# Substitutions in a minibinder against a DUF3227 protein

The target is a DUF3227 domain-containing protein from Nitrososphaerota.

Target sequence: MTISQENKKFIDSLIHYYISEAESYKQIAEEFIPEVKSEVDTAFGIIVGSIYSEFIRTYQNQKISVNVEDVQEFYNMIKDRAPLIKKAILGEKVLNSENNDEKKDSEKSDLDPENNDGFRIKSTL

Starting binder: KREKLIKAMLDASDKITDAVENGDEDKVLDIIEEFIKNNGDDVNPDFYFFFFFYQYLSLLKKKRQ

Modelled complex:
């Protein structure tokens, strides 16, 4: 089973919302130095934990059991957007996705131009 | 190995939910620490501690309503 299209749209909207608030979460994470080693990783955890909590609540409200396949898909959605989220945490300007044009397909499915230098975060596992 | 980690994450999330529902909020930190300890070589503790902690905070907010 996969995450429904409605729930994927909800997750994407949450990601967008938390990107707009990301500097606030960096400020919160800084309060935990020196207990944490990386305020960026801490803020990232706060954001993803908050989104995941809403994802689980949505499943609960829909009477759907959480399953491993959908959690893997959720995690992949976050990983695909992690560079964007981390840039927002660092205070770098993040592209707004649309103008609210009703007929325009505002989906930027082309991830090719996001970092043209081929630089990527490799997590070895 | 990826499936093993996700199953551990689901198990920890279920335990946190149960702890909050049963009024055993003191167990939540123990559950998070145990997850990190059992998976520590493979997990970033800054990320996962706060990942679970903010799930817990969301559950507390619902319980207060």

None of these binders has been made or assayed, so every structure and binding effect here is a prediction.

## The first and third helices

What happens when the binder's third helix takes Leu57 to Lys? The candidate ranks level with its parent, the best design so far, which at this point is the starting binder. Neither side chain keeps contact with the target, and the substitution is dropped.

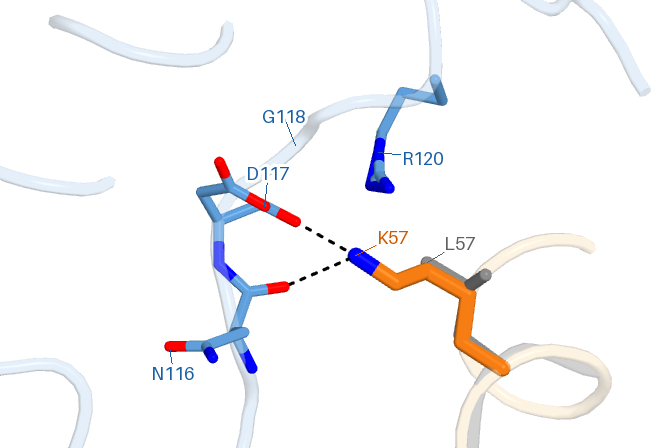
Leu57 to Lys, with the old side chain gray, the new one orange, and target Asn116, Asp117, Gly118 and Arg120 blue. Only one of the repeated predictions is pictured each time, with dashes for its possible hydrogen bonds; a bond that most other predictions lack is treated as absent in the text.

How does Lys7 to Tyr fare on the binder's first helix? It scores about the same and is not kept. The lysine chain and the tyrosine ring both rest against target Val68, which seems content with either.

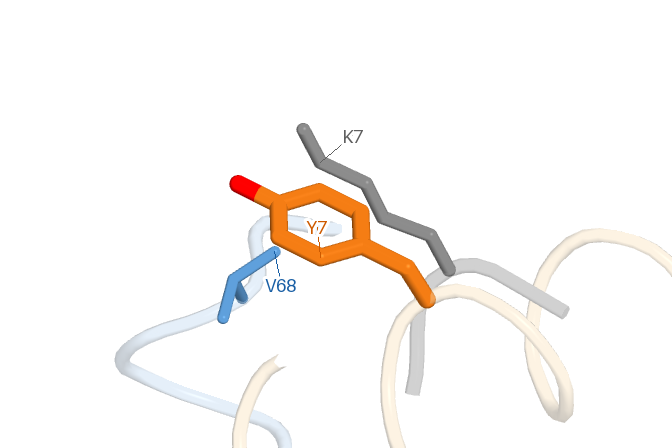
Lys7 to Tyr beside target Val68.

What do Glu3 to Trp, Ser58 to Thr and Lys62 to Asn do together? The rank hardly moves, so the parent stays. Binder position 3 still only grazes the target. Thr58 trades serine's hydrogen bond to target Ser53 for packing against Ser53 and Glu54, while Asn62 removes a positive charge near target Arg57 and hydrogen-bonds to Glu54. The binder also shifts, and gains and losses may cancel.

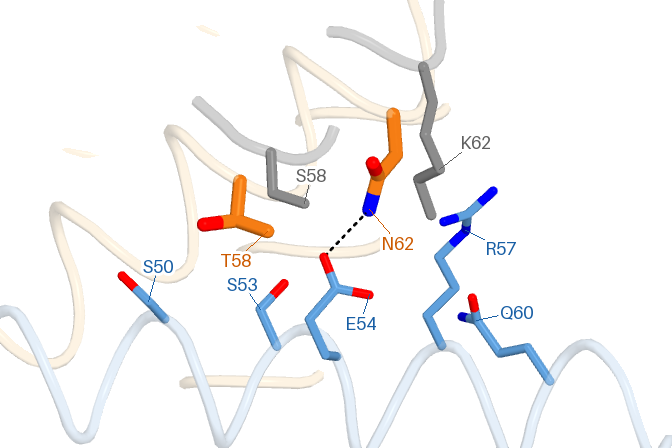
Ser58 to Thr and Lys62 to Asn, with target Ser53, Glu54 and Arg57.

## Around the third helix's aromatic face

What about Asp46 to Glu, Phe51 to Asn and Tyr54 to Asn? This candidate scores far below the parent and cannot be placed reliably on the target. In the parent, Asp46 hydrogen-bonds to the backbone of target Lys37 and Ser38, Phe51 covers target Val48, Gly49 and Tyr52, and Tyr54 meets target Ile46. Losing the rings or lengthening the acid could each be responsible.

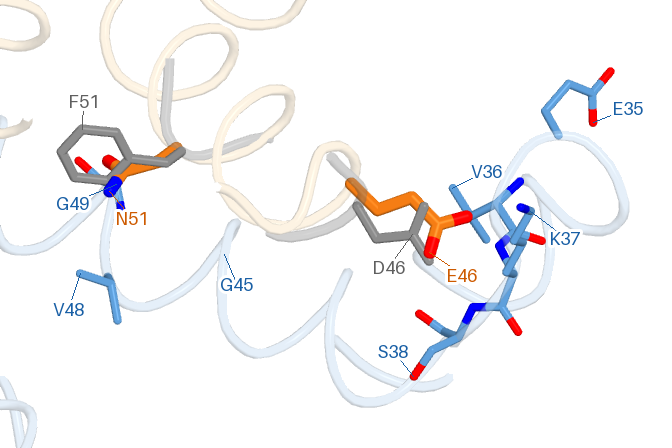
Asp46 to Glu and Phe51 to Asn, overlaid on the parent's pose, with target Lys37, Ser38, Val48 and Gly49.

And Tyr54 to Trp alone? Predicted binding is essentially unchanged, and tyrosine stays. Both rings lean on target Ile46, and the larger one finds no additional partner.

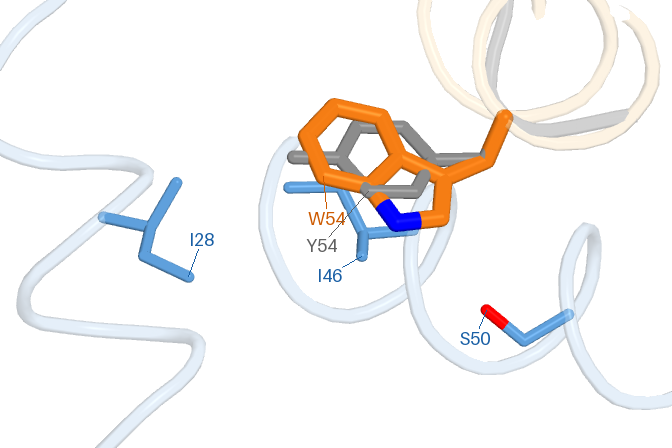
Tyr54 to Trp, with the parent overlaid on the new pose, near target Ile28, Ile46 and Ser50.

How do Asp42 to Glu, Phe50 to Tyr and Lys62 to Gln compare? The candidate ranks lower. Binder position 42, in a loop, makes no lasting contact, and Gln62 only brushes target Arg57 and Gln60. Tyr50 keeps phenylalanine's place against target Phe32, Val36, Thr42 and Ile46. Its hydroxyl may suit this largely nonpolar pocket poorly, though that effect is not isolated.

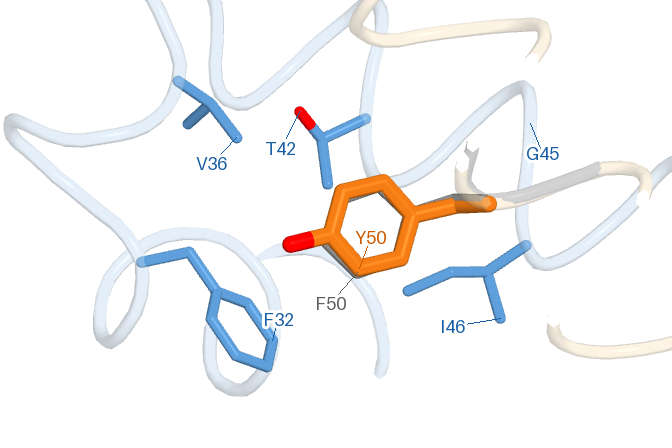
Phe50 to Tyr among target Phe32, Val36, Thr42 and Ile46.

## The margins of the interface

What comes of Glu3 to Lys, Asp14 to Leu and Phe53 to Leu? The candidate is predicted to bind more tightly, and all three substitutions pass into the new parent. Lys3 skims target Val68, much as glutamate does, while binder positions 14 and 53 have no stable target contact before or after.

Elsewhere, binder Ser13 gains a hydrogen bond to target Tyr52, Leu10 reaches target Asn67, and Ser58 loses its bond to target Ser53. The first helix may be settling better, but no single substitution can take the credit.

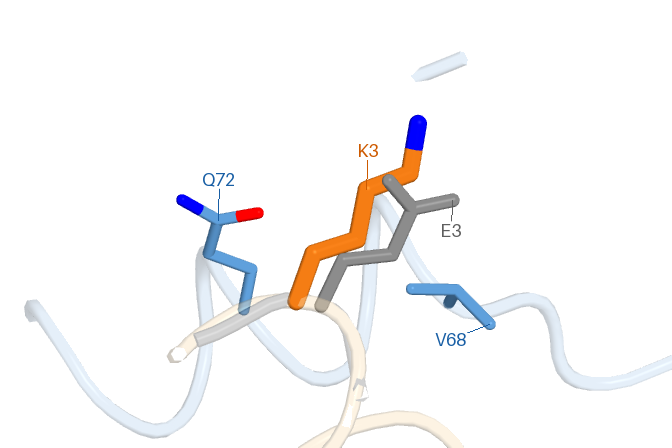
Glu3 to Lys near target Val68 and Gln72.

Does Leu29 to Met, on the binder's second helix, matter? It scores level with the parent and is left behind. Neither residue engages the target steadily.

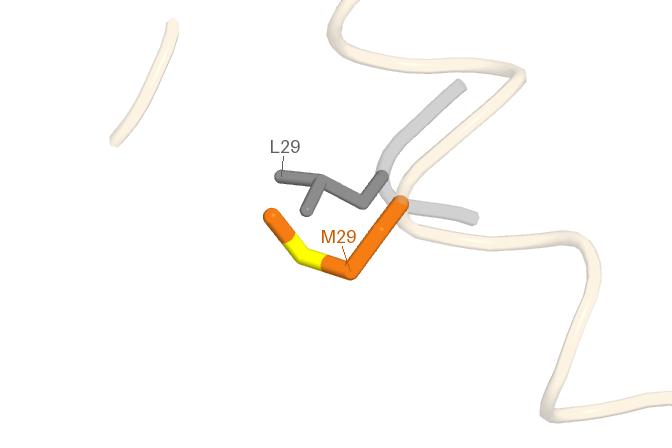
Leu29 to Met, with no target residue close enough to draw.

## The loop and its neighboring helices

Where do Leu5 to Ser, Lys7 to Val and Asn44 to Asp leave the design? It ranks far lower, with no dependable binding geometry. In the parent, Leu5 grazes target Leu125, Lys7 lies against target Val68, and the loop's Asn44 hydrogen-bonds to target Asp41. An aspartate at 44 would set acid against acid, a plausible penalty, although the other substitutions may contribute.

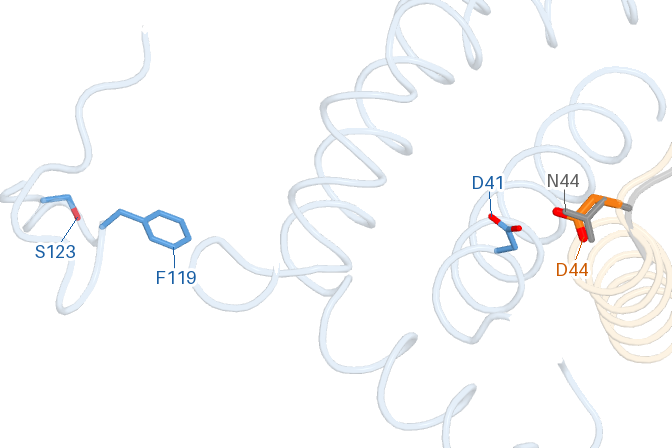
Asn44 to Asp with target Asp41, Phe119 and Ser123.

What follows from Arg2 to Trp, Asp42 to Asn and Phe50 to Asn? Binding is predicted to be much weaker. Binder Trp2 picks up packing against target Tyr75, and position 42 remains uninvolved. Asn50 touches target Gly45 and Ile46 but gives up Phe32, Val36 and Thr42. An underfilled hydrophobic pocket is the likeliest explanation, though unproven in this combination.

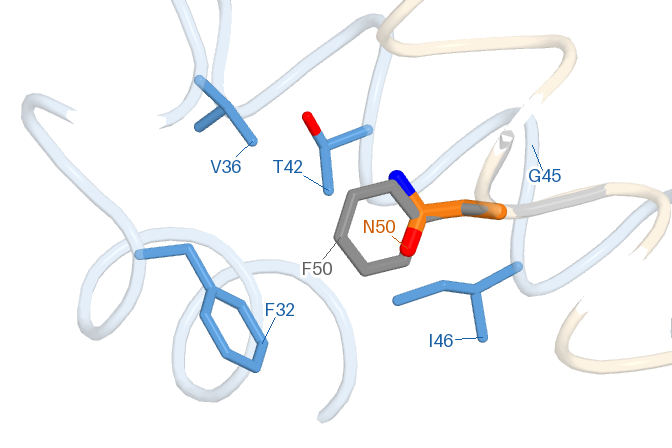
Phe50 to Asn with target Phe32, Val36, Thr42, Gly45 and Ile46.

How does the binder take Leu5 to Asp, Val43 to Ser and Phe47 to Thr? It scores far below the parent, and its placement becomes uncertain. The parent's Phe47 lies across target Phe44, Gly45 and Val48, a surface threonine is probably too small to cover. Binder Leu5 and Val43 have little or no target contact, but making them polar could disturb the binder's own fold.

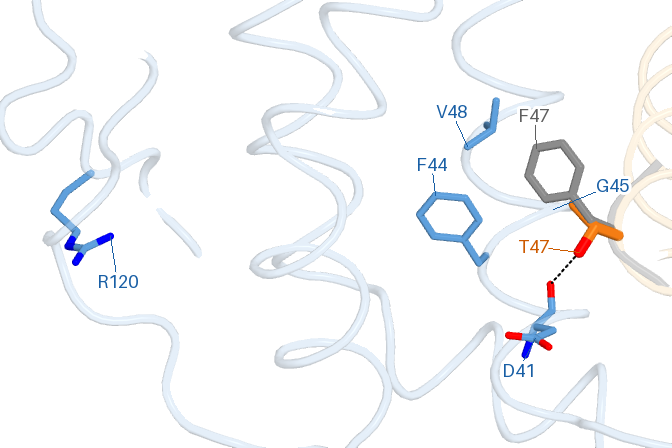
Phe47 to Thr facing target Phe44, Gly45 and Val48.

## The end of the third helix

What does Leu59 to Ala do? The candidate ranks higher and becomes the parent. Leucine makes only glancing contact with target Ser53, whereas Ala59 forms a backbone hydrogen bond with it. The smaller side chain may let the helix approach more closely, and alanine is well suited to helices.

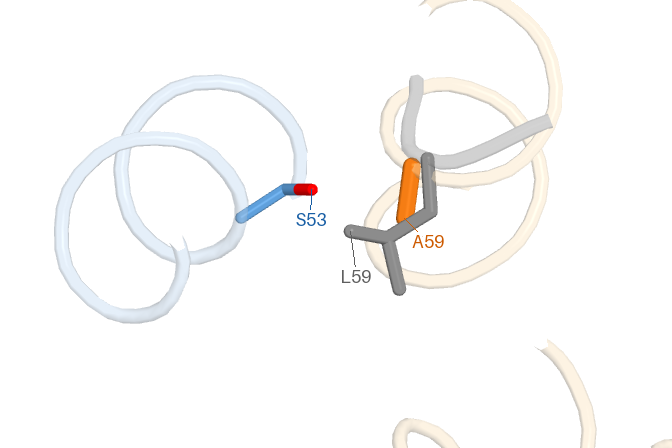
Leu59 to Ala beside target Ser53.

How about Lys62 to Arg, one turn along? It is predicted to bind much more weakly. In the current parent, Lys62 forms a salt bridge with target Glu54 and rests against Arg57. Arginine keeps both and hydrogen-bonds to target Ser53, but brings its charge close to Arg57. Meanwhile, binder Ser13 and Ala59 lose their hydrogen bonds, and Ile6 leaves target Tyr75. Repulsion and these wider losses seem to outweigh the local gain.

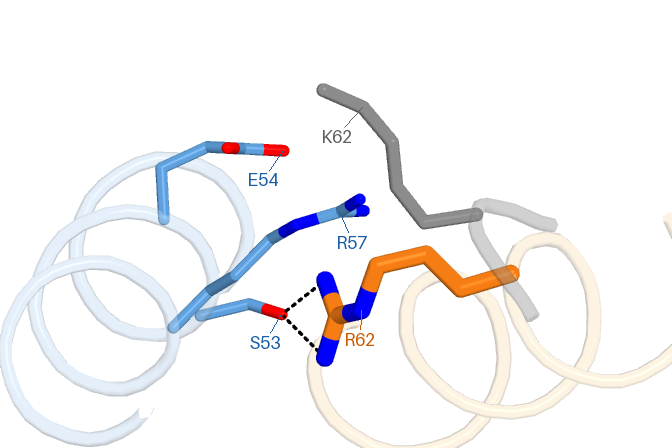
Lys62 to Arg with target Ser53, Glu54 and Arg57.

What if Lys62 to Arg comes with Ile6 to Leu and Thr17 to Ile? This scores below the parent, though less severely than arginine alone. On the first helix, Leu6 keeps target Gln72 and Tyr75 but swaps Val71 for Val68, and Ile17 firms up a faint contact with target Ile56. Arg62 still sits near the like charge of target Arg57, and the other substitutions may partly compensate.

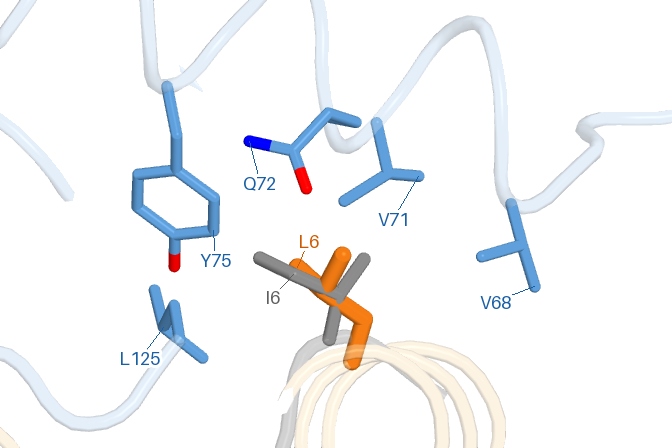
Ile6 to Leu among target Val68, Val71, Gln72 and Tyr75.

## Around target Asp41

What is the effect of Asn44 to Ser on its own? The candidate ranks far lower, and no convincing complex emerges. Serine is polar but shorter, so it may fail to reproduce asparagine's hydrogen bond to target Asp41 or to hold the loop's shape. Here the loss traces to a single binder position.

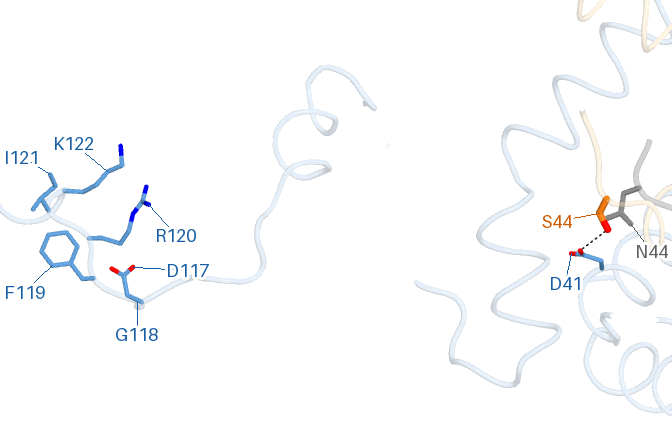
Asn44 to Ser with target Asp41 and Asp117 through Lys122.

How do Asp46 to Gln, Tyr54 to Asp and Ala59 to Thr perform? They score far below the parent, leaving the binding mode unresolved. Each alters a contact point: Asp46 at the backbone of target Lys37 and Ser38, Tyr54 at target Ile46, and Ala59 at target Ser53. Glutamine would remove a negative charge near target Asp41, but any relief appears outweighed.

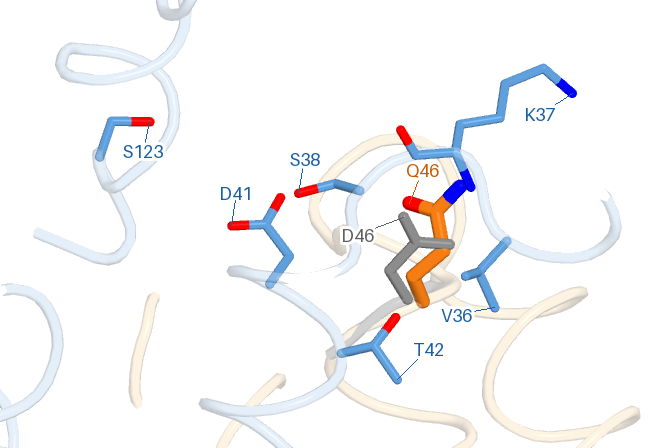
Asp46 to Gln near target Val36, Lys37, Ser38 and Asp41.

And the binder's own Asp41 to Gly, with Asn44 to Lys and Phe47 to Thr? Predicted binding is far weaker, without a trustworthy pose. The parent's Asp41 only skims target Lys122. Lys44 could in principle pair with target Asp41, but the candidate gives up both the asparagine and the Phe47 ring, and their effects cannot be separated.

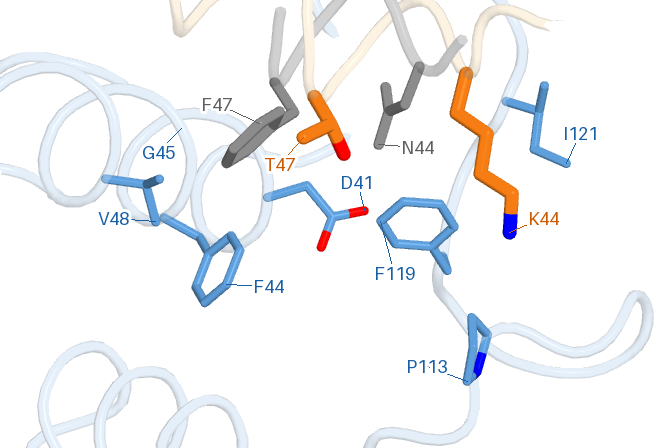
Phe47 to Thr and Asn44 to Lys, with target Asp41, Phe44, Val48 and Phe119.

## The whole interface

The best design carries Glu3 to Lys, Asp14 to Leu, Phe53 to Leu and Leu59 to Ala. It ranks far higher than the starting binder, and its interface is modelled with confidence.

Final binder: KRKKLIKAMLDASLKITDAVENGDEDKVLDIIEEFIKNNGDDVNPDFYFFFFLYQYLSALKKKRQ

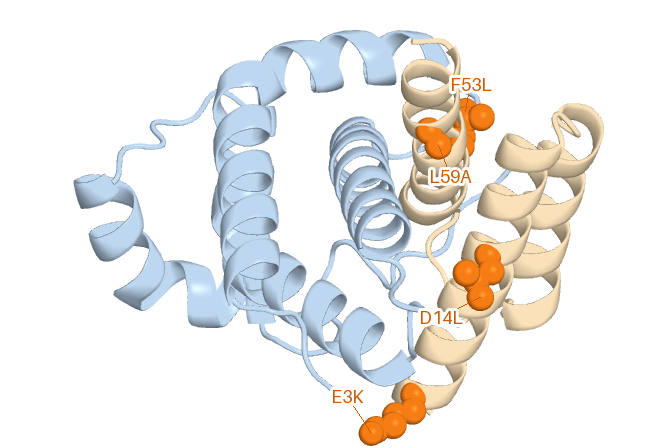
The final complex, with the target pale blue, the binder pale orange and the substituted side chains as orange spheres.

The predictions favor an aromatic face on the binder's third helix: Phe47 and Phe51 over target Gly45, Val48 and Gly49, Phe50 in the pocket by target Phe32, and tyrosine or tryptophan at 54 against target Ile46. Every candidate with a small polar residue on this face ranks far lower, though each carries other substitutions too. On the first helix, nonpolar Ile6 and Leu10 cover the patch around target Val71, while Ser13 and Glu21 hydrogen-bond to target Tyr52 and Gln60, respectively.

Among the polar contacts, the predictions favor Asn44 facing target Asp41 and, less conclusively, the short Asp46 against the target's loop backbone. At the far end of the third helix, they prefer a small alanine at 59 beside target Ser53 and retain lysine at 62 beside target Glu54. The clearest things to avoid are serine at 44 and arginine at 62, both mild-looking substitutions with a large predicted cost.